# Side-chain substitutions in a minibinder against a bacterial ABM domain-containing protein

A lysine projects from a helix of the target, a bacterial ABM domain-containing protein, and lies among aromatic rings of the starting design, a helical minibinder of 93 residues. All structures and binding outcomes described here are computed rather than measured.

Target sequence: MHARATFTQVQPDKLDEAIRIYHDSIVPAAKQQRGFKNLLLLTDRTSGKCITISTWETEADLKANEDSGYYKQQLDKLAPYLSGSATRDIYEVSEAVMAMQ

Starting binder sequence: MSEVERIAVEVLRAMRRRMSEEEFRRALSLFRRFARGEYGPEINRAFDRLHAAAIEVTGDPDLPNEDAYVIYRAIVRRLEEGEEELIEAVRRQ

Computed backbone of the complex, before any changes:
Amino acid sequence: MHARATFTQVQPDKLDEAIRIYHDSIVPAAKQQRGFKNLLLLTDRTSGKCITISTWETEADLKANEDSGYYKQQLDKLAPYLSGSATRDIYEVSEAVMAMQ
Amino acid sequence: MSEVERIAVEVLRAMRRRMSEEEFRRALSLFRRFARGEYGPEINRAFDRLHAAAIEVTGDPDLPNEDAYVIYRAIVRRLEEGEEELIEAVRRQ
Repeated sequence: MHARATFTQVQPDKLDEAIRIYHDSIVPAAKQQRGFKNLLLLTDRTSGKCITISTWETEADLKANEDSGYYKQQLDKLAPYLSGSATRDIYEVSEAVMAMQ
Repeated sequence: MSEVERIAVEVLRAMRRRMSEEEFRRALSLFRRFARGEYGPEINRAFDRLHAAAIEVTGDPDLPNEDAYVIYRAIVRRLEEGEEELIEAVRRQ
């Protein structure tokens, strides 16, 4: 299992709008991607710093997703709300635990 | 050379005609920086220029972002093989 971690800086006064884009557009799109497993959106409302962590069944699934342009398409949805540059890194998931709801 | 690679060189030629060599080398650098994980307004402007050039070369005014991205990937692949060789290929008439 592999993950993409995306580090964004959102203008704090636009944070709720960015979260709505995730709910209405980014999350539904992610659910359609081959190998997609989970997504966490982490936000700090004071600073506007955000982390998006998505997990993928295989490294190959994540690479195909990167190569398709999907990732840039999702970032482009956020571009009006960003106050700076964003970065992303790829990780192997060495441990993952999800508590029952 | 694949069809996508030929289109990529033609797209780069179209971009180069609209900017200085310094601006062109900057655009190539921004394409590599996105591949390395960066994103921002300057990178987006470089992608907008790529998309516009791809519309011109393909003749498709409704060219999808996905198709422009295939061209982007080909450019990055060529850059990884040798930037100066790619620039020379762009210069050839």

This lysine, target Lys72, meets binder Phe34, Phe47 and Tyr69. Nearby, a binder loop carrying Gly37 and Tyr39 forms backbone hydrogen bonds with target Arg88 and Ala86, respectively, while binder Arg73 forms a salt bridge with target Asp67. Every substitution is made in the binder and compared with the parent sequence, meaning the best design so far.

## Trial 1: p.Tyr39Trp/p.Phe47Ile

As a result of p.Tyr39Trp/p.Phe47Ile, much of the predicted affinity is lost. In the parent sequence, binder Tyr39 rests against target Leu75, Leu82 and Ala86 and hydrogen-bonds to Asp76 and the adjoining target backbone. Tryptophan is bulkier and lacks the hydroxyl, while isoleucine removes a ring from beside target Lys72. Either could be responsible, and no reliable complex emerges to distinguish them.

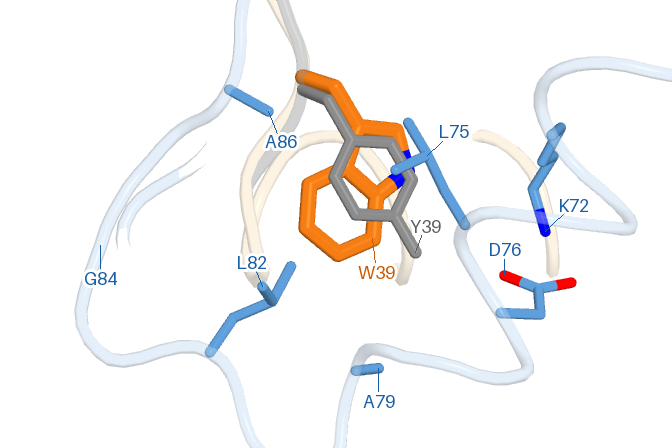
The p.Tyr39Trp substitution, with the old side chain gray, the new one orange, and target residues including Leu75, Asp76 and Leu82 blue. Dashes in these pictures mark polar contacts in a single prediction; the text counts only contacts that most of the models share.

## Trial 2: p.Glu66Val/p.Tyr69Arg/p.Arg73Lys

When p.Glu66Val/p.Tyr69Arg/p.Arg73Lys is applied, binding is expected to weaken greatly, and the binder cannot be placed with confidence. Binder Glu66 only grazes target Gln73, but binder Tyr69 covers target Asp67, Ser68, Gly69 and Lys72. Arginine there may bring unfavorable positive charge toward that lysine, and the shorter binder Lys73 may reach target Asp67 less readily.

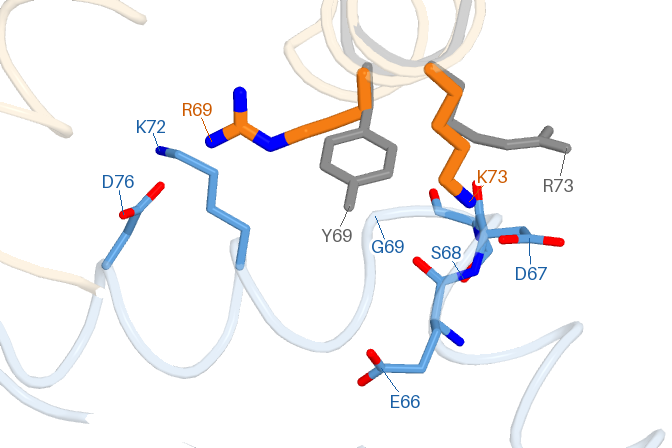
The p.Tyr69Arg/p.Arg73Lys substitutions, overlaid on the earlier pose beside target Asp67 and Lys72.

## Trial 3: p.Tyr39Gln/p.Tyr69Trp

Variant p.Tyr39Gln/p.Tyr69Trp is predicted to be strongly affinity-lowering. Its bound geometry is uncertain. Glutamine can form hydrogen bonds but lacks the ring that lies against target Leu75 and Leu82, and tryptophan may be too large for the surface around target Gly69.

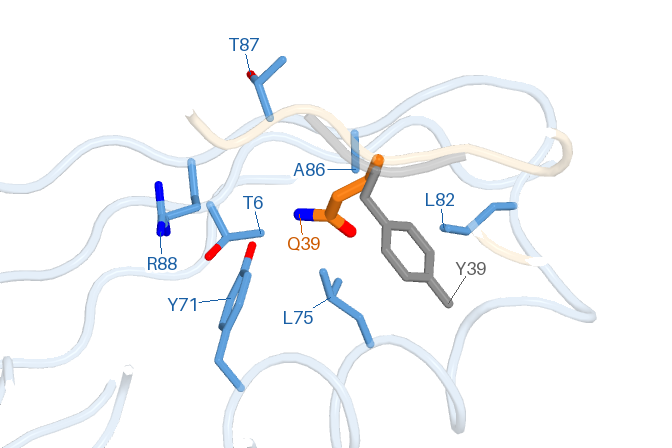
The p.Tyr39Gln substitution, overlaid on the earlier pose near target Leu75, Leu82 and Ala86.

## Trial 4: p.Phe34Trp/p.Arg36Tyr/p.Tyr39Asn

The p.Phe34Trp/p.Arg36Tyr/p.Tyr39Asn variant is modelled as a far worse binder than the parent sequence, with no dependable placement. It enlarges the ring against target Lys72, alters a marginal contact with target Arg88, and offers the target's leucines a small polar amide. Crowding and lost nonpolar contact are both plausible causes.

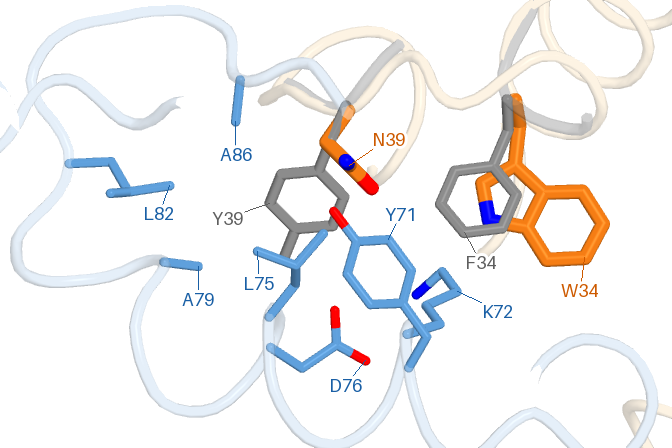
The p.Phe34Trp/p.Tyr39Asn substitutions, overlaid on the earlier pose near target Lys72, Leu75 and Leu82.

## Trial 5: p.Ala35Ile/p.Arg36Met

The p.Ala35Ile/p.Arg36Met variant is predicted to bind far less tightly than the parent sequence, and yields no trustworthy complex. Both original residues merely brush target Arg88, so their contacts do not explain the loss. A branched isoleucine might disturb the end of the binder's second helix and the loop that follows.

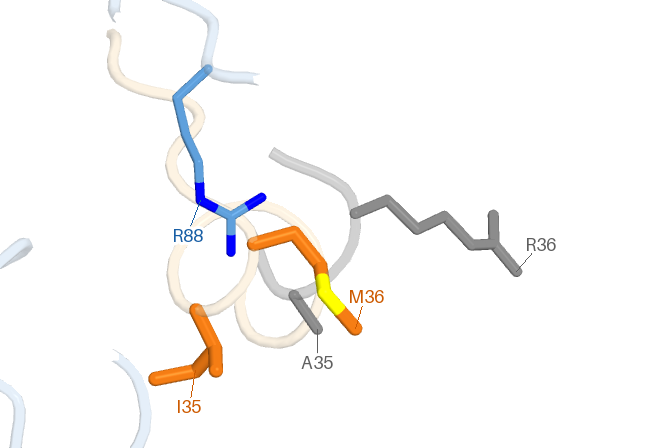
The p.Ala35Ile/p.Arg36Met substitutions, overlaid on the earlier pose beside target Arg88.

## Trial 6: p.Tyr39Pro/p.Phe47Gln

With p.Tyr39Pro/p.Phe47Gln, the binder is computed to hold the target much less tightly, and its position is unresolved. The rings facing target Leu75 and Lys72 are gone. Proline also restricts the backbone and lacks an amide hydrogen, which could spoil the loop's pairing with target Ala86.

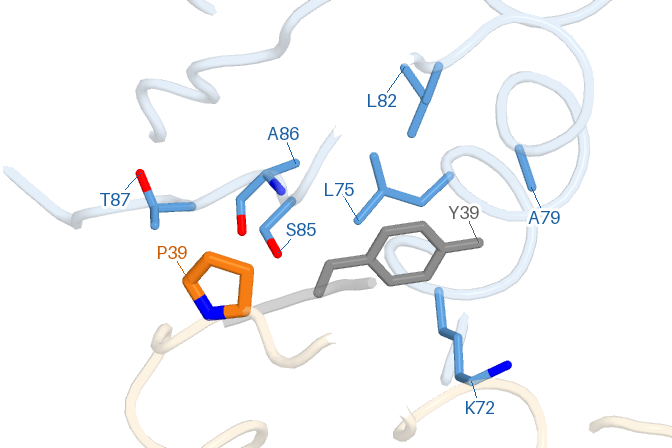
The p.Tyr39Pro substitution, overlaid on the earlier pose near target Leu75, Leu82 and Ala86.

## Trial 7: p.Glu66Asp/p.Arg73Pro

As a result of p.Glu66Asp/p.Arg73Pro, predicted affinity toward the target is reduced. Binder Pro73 still touches target Asp67 but cannot form the salt bridge, and binder Asp66 makes no lasting contact. Binder Tyr69 trades target Asp67 and Ser68 for target Gln73 and Asp76, perhaps because proline distorts the fourth helix.

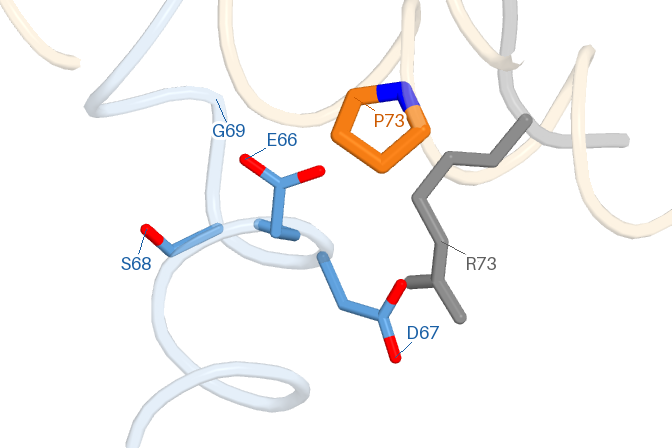
The p.Arg73Pro substitution beside target Glu66, Asp67, Ser68 and Gly69.

## Trial 8: p.Tyr39Phe/p.Glu66Ala

When p.Tyr39Phe/p.Glu66Ala is applied, binding is expected to weaken. Binder Phe39 keeps the nonpolar contacts and the backbone bond to target Ala86, and also reaches target Lys72 and Ala79. However, the hydrogen bonds to target Leu75 and Asp76 disappear. Since binder Ala66 gives up only a faint contact, the missing hydroxyl is the likelier cause, although it is not tested alone.

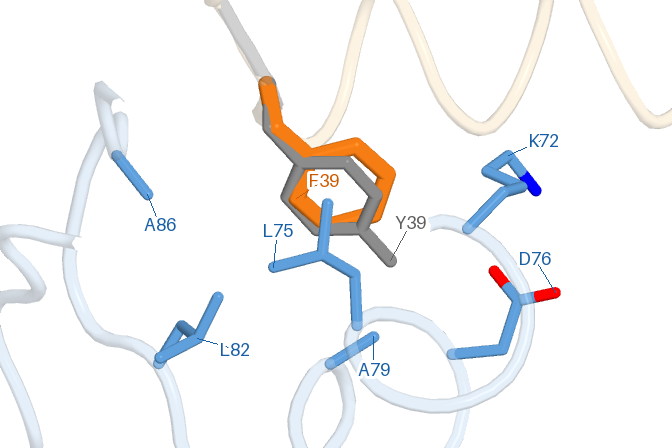
The p.Tyr39Phe substitution among target Leu75, Asp76, Ala79 and Leu82.

## Trial 9: p.Pro41Arg/p.Tyr69Phe

As a result of p.Pro41Arg/p.Tyr69Phe, predicted affinity increases. Binder Phe69 loses tyrosine's hydrogen bond to the backbone of target Glu66 but covers the same surface, suggesting that the ring suffices here. Binder Arg41, like the proline before it, has no persistent partner, while binder Tyr39 gains contact with target Ala79. The contacts do not show which substitution helps, and both are carried forward.

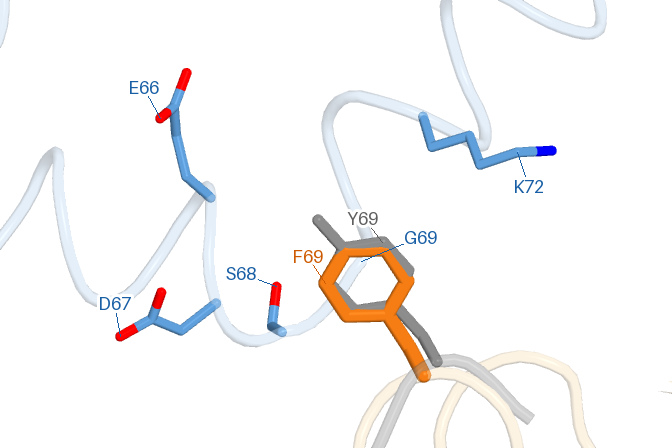
The p.Tyr69Phe substitution against target Glu66, Asp67, Ser68, Gly69 and Lys72.

## Trial 10: p.Asn44Trp/p.Asn65Pro

Variant p.Asn44Trp/p.Asn65Pro is predicted to be affinity-enhancing. In the binder's third helix, Trp44 exchanges asparagine's hydrogen bond to target Lys72 for packing against target Asp76 and Ala79. Binder Pro65 settles against target Gln73 from the start of the fourth helix, where proline is usually well tolerated. Binder Arg41 now hydrogen-bonds to the backbone of target Ala79 and Pro80, although binder Tyr39 loses its packing with target Ala86. A broader interface probably explains the gain, and both substitutions join the parent sequence.

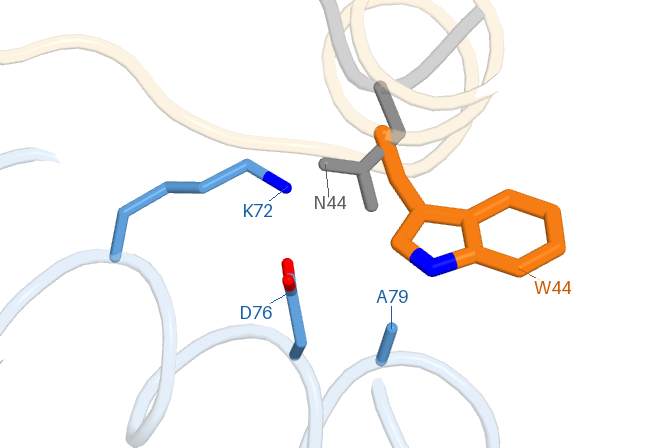
The p.Asn44Trp substitution near target Lys72, Asp76 and Ala79.

## Trial 11: p.Asp60Asn/p.Arg78Leu/p.Glu81Arg

The p.Asp60Asn/p.Arg78Leu/p.Glu81Arg variant is modelled as about as good a binder as the parent sequence. None of these positions engages the target steadily, before or after. Binder Tyr39 loses its bond to the backbone of target Asp76, and binder Trp44 its packing there, without evident cost. The substitutions are not retained.

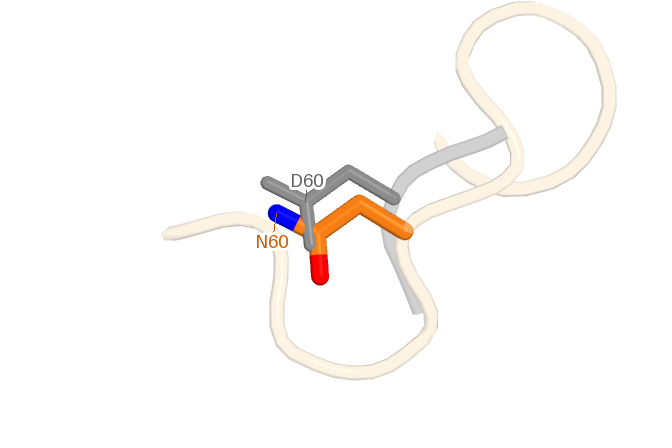
The p.Asp60Asn substitution, with no target residue near enough to be drawn.

## Trial 12: p.Ile7Leu/p.Gly40Ser/p.Ala89Leu

The p.Ile7Leu/p.Gly40Ser/p.Ala89Leu variant is predicted to bind more tightly than the parent sequence. Of the new residues, only Ser40 reaches the target, lightly touching its Ser85. Binder Trp44 gains contact with target Pro80, and binder Phe69 renews contact with target Ser68. Replacing glycine may steady the loop, but the leucines could also act indirectly. All three substitutions are carried forward.

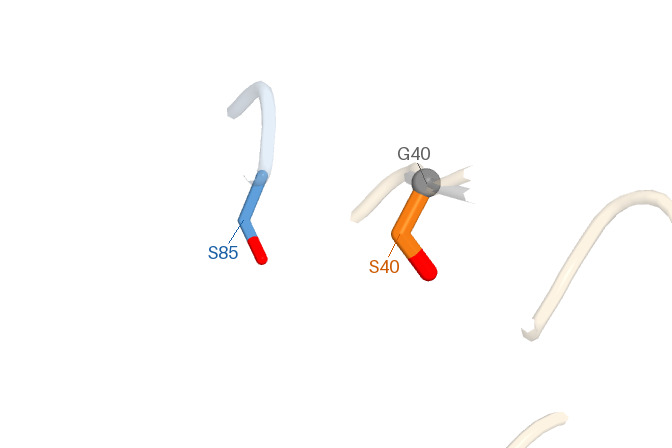
The p.Gly40Ser substitution beside target Ser85.

## Trial 13: p.Glu38Arg/p.Tyr39Met

As a result of p.Glu38Arg/p.Tyr39Met, a large part of the predicted affinity is lost. The binder shifts, and its Met39 only skims target Ser85 and Ala86, a light contact that binder position 38 gives up. Binder Arg41 and Trp44 both release target Pro80, and the tryptophan also leaves target Asp76. A flexible nonpolar chain apparently cannot stand in for tyrosine, though the charge reversal may contribute.

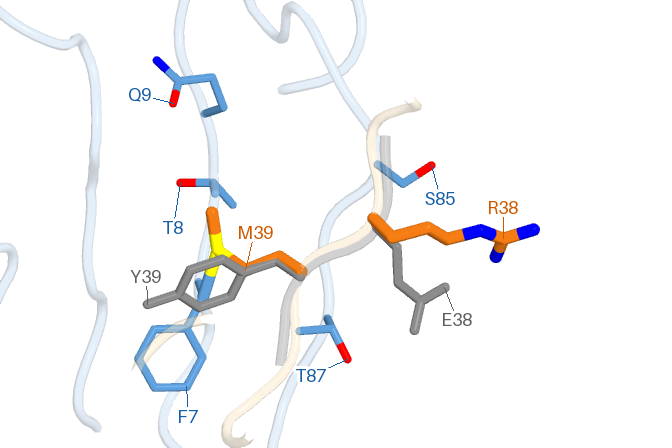
The p.Glu38Arg/p.Tyr39Met substitutions, with the old binder overlaid on the new pose near target Gln9, Ser85 and Thr87.

## Trial 14: p.Phe34Tyr/p.Gly37Glu/p.Arg41Val

When p.Phe34Tyr/p.Gly37Glu/p.Arg41Val is applied, binding is expected to weaken sharply. Binder Tyr34 stays against target Lys72 and adds contact with target Arg88. Binder Glu37 keeps the backbone bond to that arginine but brings its negative charge near target Asp89, and binder Val41 forfeits the hydrogen bonds to target Ala79 and Pro80. Repulsion and lost bonds plausibly outweigh the added contact.

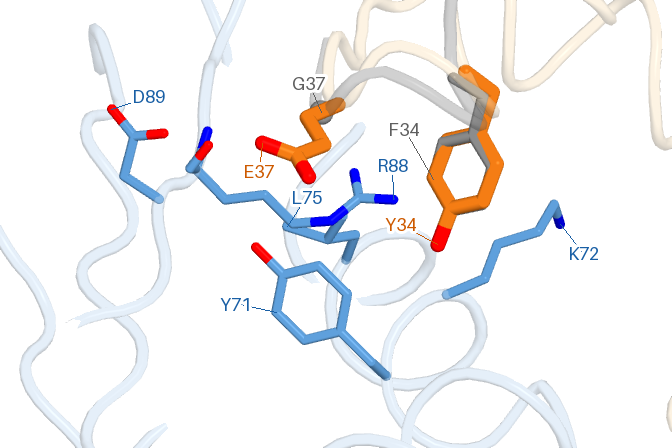
The p.Phe34Tyr/p.Gly37Glu substitutions near target Lys72, Arg88 and Asp89.

## Trial 15: p.Phe34Leu/p.Arg73Leu

As a result of p.Phe34Leu/p.Arg73Leu, computed affinity decreases steeply, and no credible bound arrangement remains. The leucines remove an aromatic face from target Lys72 and the salt-bridge partner from target Asp67. Binder Arg73 also lies near the positive charge of target Lys63, but any relief of that repulsion appears insufficient to compensate.

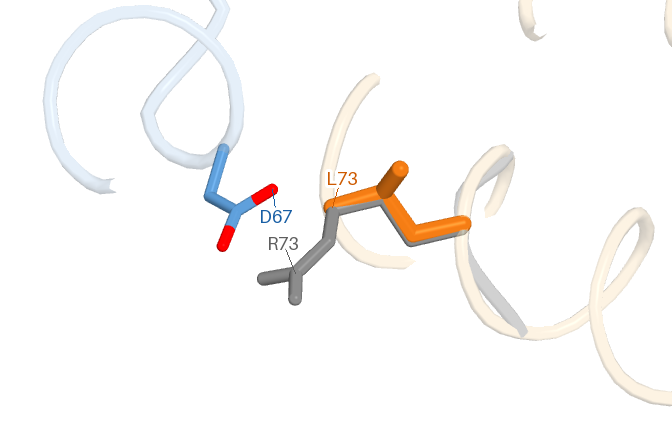
The p.Arg73Leu substitution, overlaid on the earlier pose beside target Asp67.

## Trial 16: p.Phe34Gly/p.His51Ser

Variant p.Phe34Gly/p.His51Ser is predicted to be severely affinity-lowering. Binder Gly34 no longer reaches target Lys72, while binder position 51 has no stable contact in either form. Binder Gly37 loses its bond to target Arg88, and binder Tyr39 exchanges its bonds to target Asp76 for packing against target Tyr71 and Lys72. The phenylalanine may therefore brace the loop as well as touch the target.

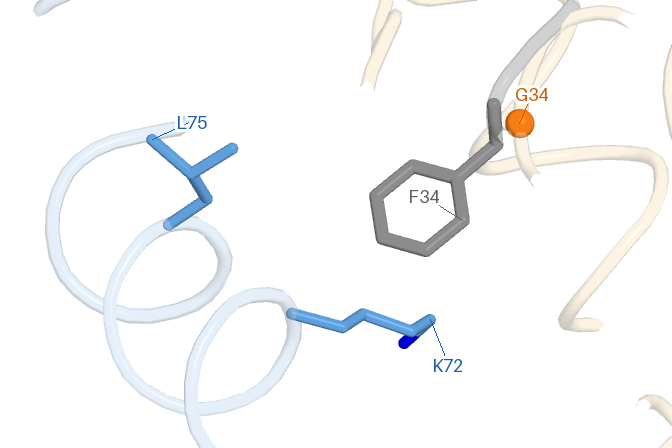
The p.Phe34Gly substitution near target Lys72 and Leu75.

## Trial 17: p.Pro64Glu/p.Pro65Asp

The p.Pro64Glu/p.Pro65Asp variant is modelled as roughly as good a binder as the parent sequence. Binder position 64 remains off the interface, while binder Asp65 rests against target Gln73, which the proline by now only grazes. Binder Arg41 loses its bond to target Pro80. Neither proline seems essential, but the parent sequence is kept.

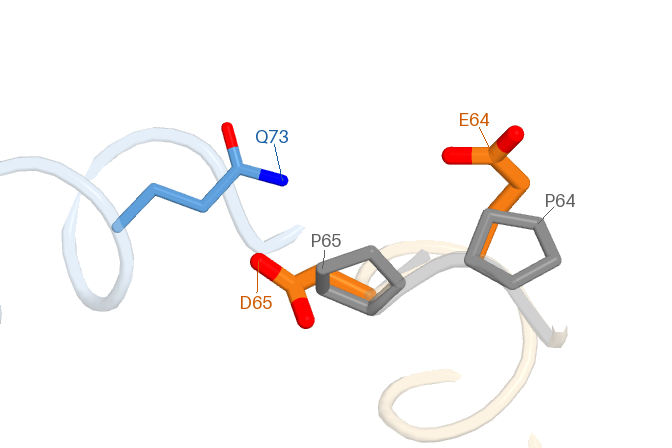
The p.Pro64Glu/p.Pro65Asp substitutions beside target Gln73.

## Trial 18: p.Arg41Glu/p.Trp44Ser

The p.Arg41Glu/p.Trp44Ser variant is predicted to bind less tightly than the parent sequence. Glutamate cannot donate hydrogen bonds to the backbone carbonyls of target Ala79 and Pro80. Serine hydrogen-bonds to target Asp76 but surrenders tryptophan's broad packing, and binder Tyr39 loses its bond to that aspartate's backbone. The new polar contact seems a poor exchange for these combined losses.

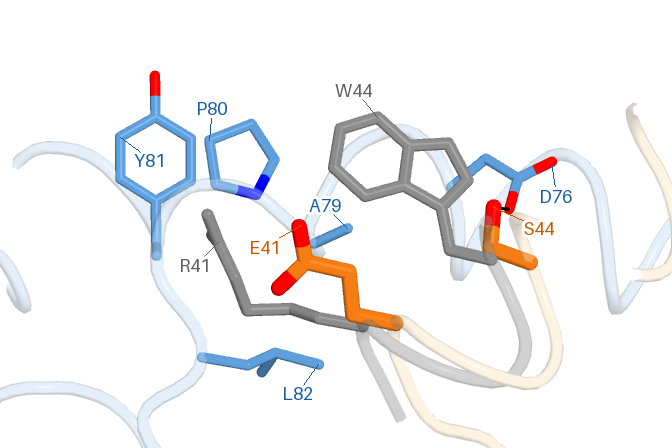
The p.Arg41Glu/p.Trp44Ser substitutions near target Asp76, Ala79 and Pro80.

## Trial 19: p.Phe34Met/p.Ser40Asp

As a result of p.Phe34Met/p.Ser40Asp, much of the computed affinity is lost. Binder Met34 still meets target Lys72, and binder Asp40 lies more fully against target Ser85. Yet binder Gly37 and Tyr39 lose their hydrogen bonds to target Arg88 and Asp76, as in trial 16. That parallel points to the missing phenyl ring, although the new aspartate cannot be excluded.

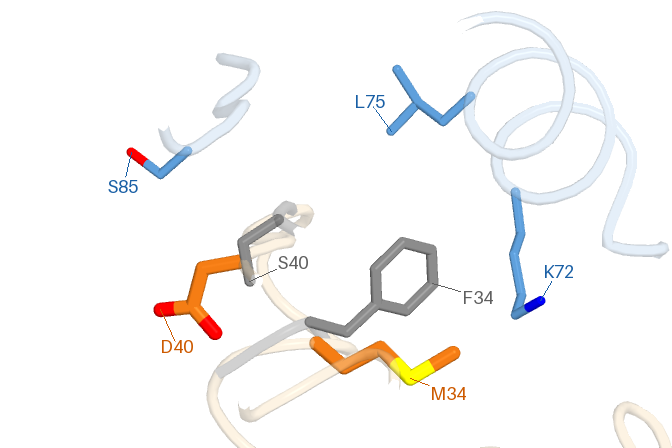
The p.Phe34Met/p.Ser40Asp substitutions near target Lys72, Leu75 and Ser85.

## The resulting design and the target's preferences

The best design overall is that of trial 12, carrying p.Ile7Leu/p.Gly40Ser/p.Pro41Arg/p.Asn44Trp/p.Asn65Pro/p.Tyr69Phe/p.Ala89Leu. It is predicted to bind far better than the starting design, and its interface is modelled with confidence.

Final binder sequence: MSEVERLAVEVLRAMRRRMSEEEFRRALSLFRRFARGEYSREIWRAFDRLHAAAIEVTGDPDLPPEDAFVIYRAIVRRLEEGEEELIELVRRQ

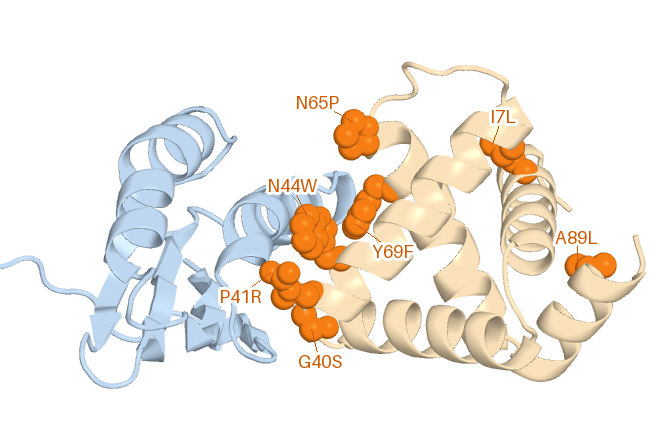
The whole final complex, with the target pale blue, the binder pale orange, and side chains that differ from the start as orange spheres.

Because every trial combines substitutions, preferences at single positions remain inferences. The predictions favor a binder loop whose backbone pairs with target Ala86 and Arg88, with glycine at position 37 and tyrosine at 39. Tyrosine supplies both a ring for target Leu75, Ala79 and Leu82 and a hydroxyl for target Asp76. Around target Lys72, they favor phenylalanine at binder positions 34, 47 and 69, although position 47 is only ever changed together with 39.

At the edges of the site, the predictions favor a large aromatic residue at binder position 44 and a hydrogen-bond donor such as arginine at 41, both facing target Ala79 and Pro80, together with arginine at binder position 73 for target Asp67. Binder positions 60, 64, 65, 78 and 81 appear tolerant. The predictions disfavor replacing binder Phe34, Tyr39 or Arg73, even conservatively, as well as designs with the nonpolar replacements tried at 35 and 36, an acidic residue at 37 or 41, or arginine or tryptophan at 69.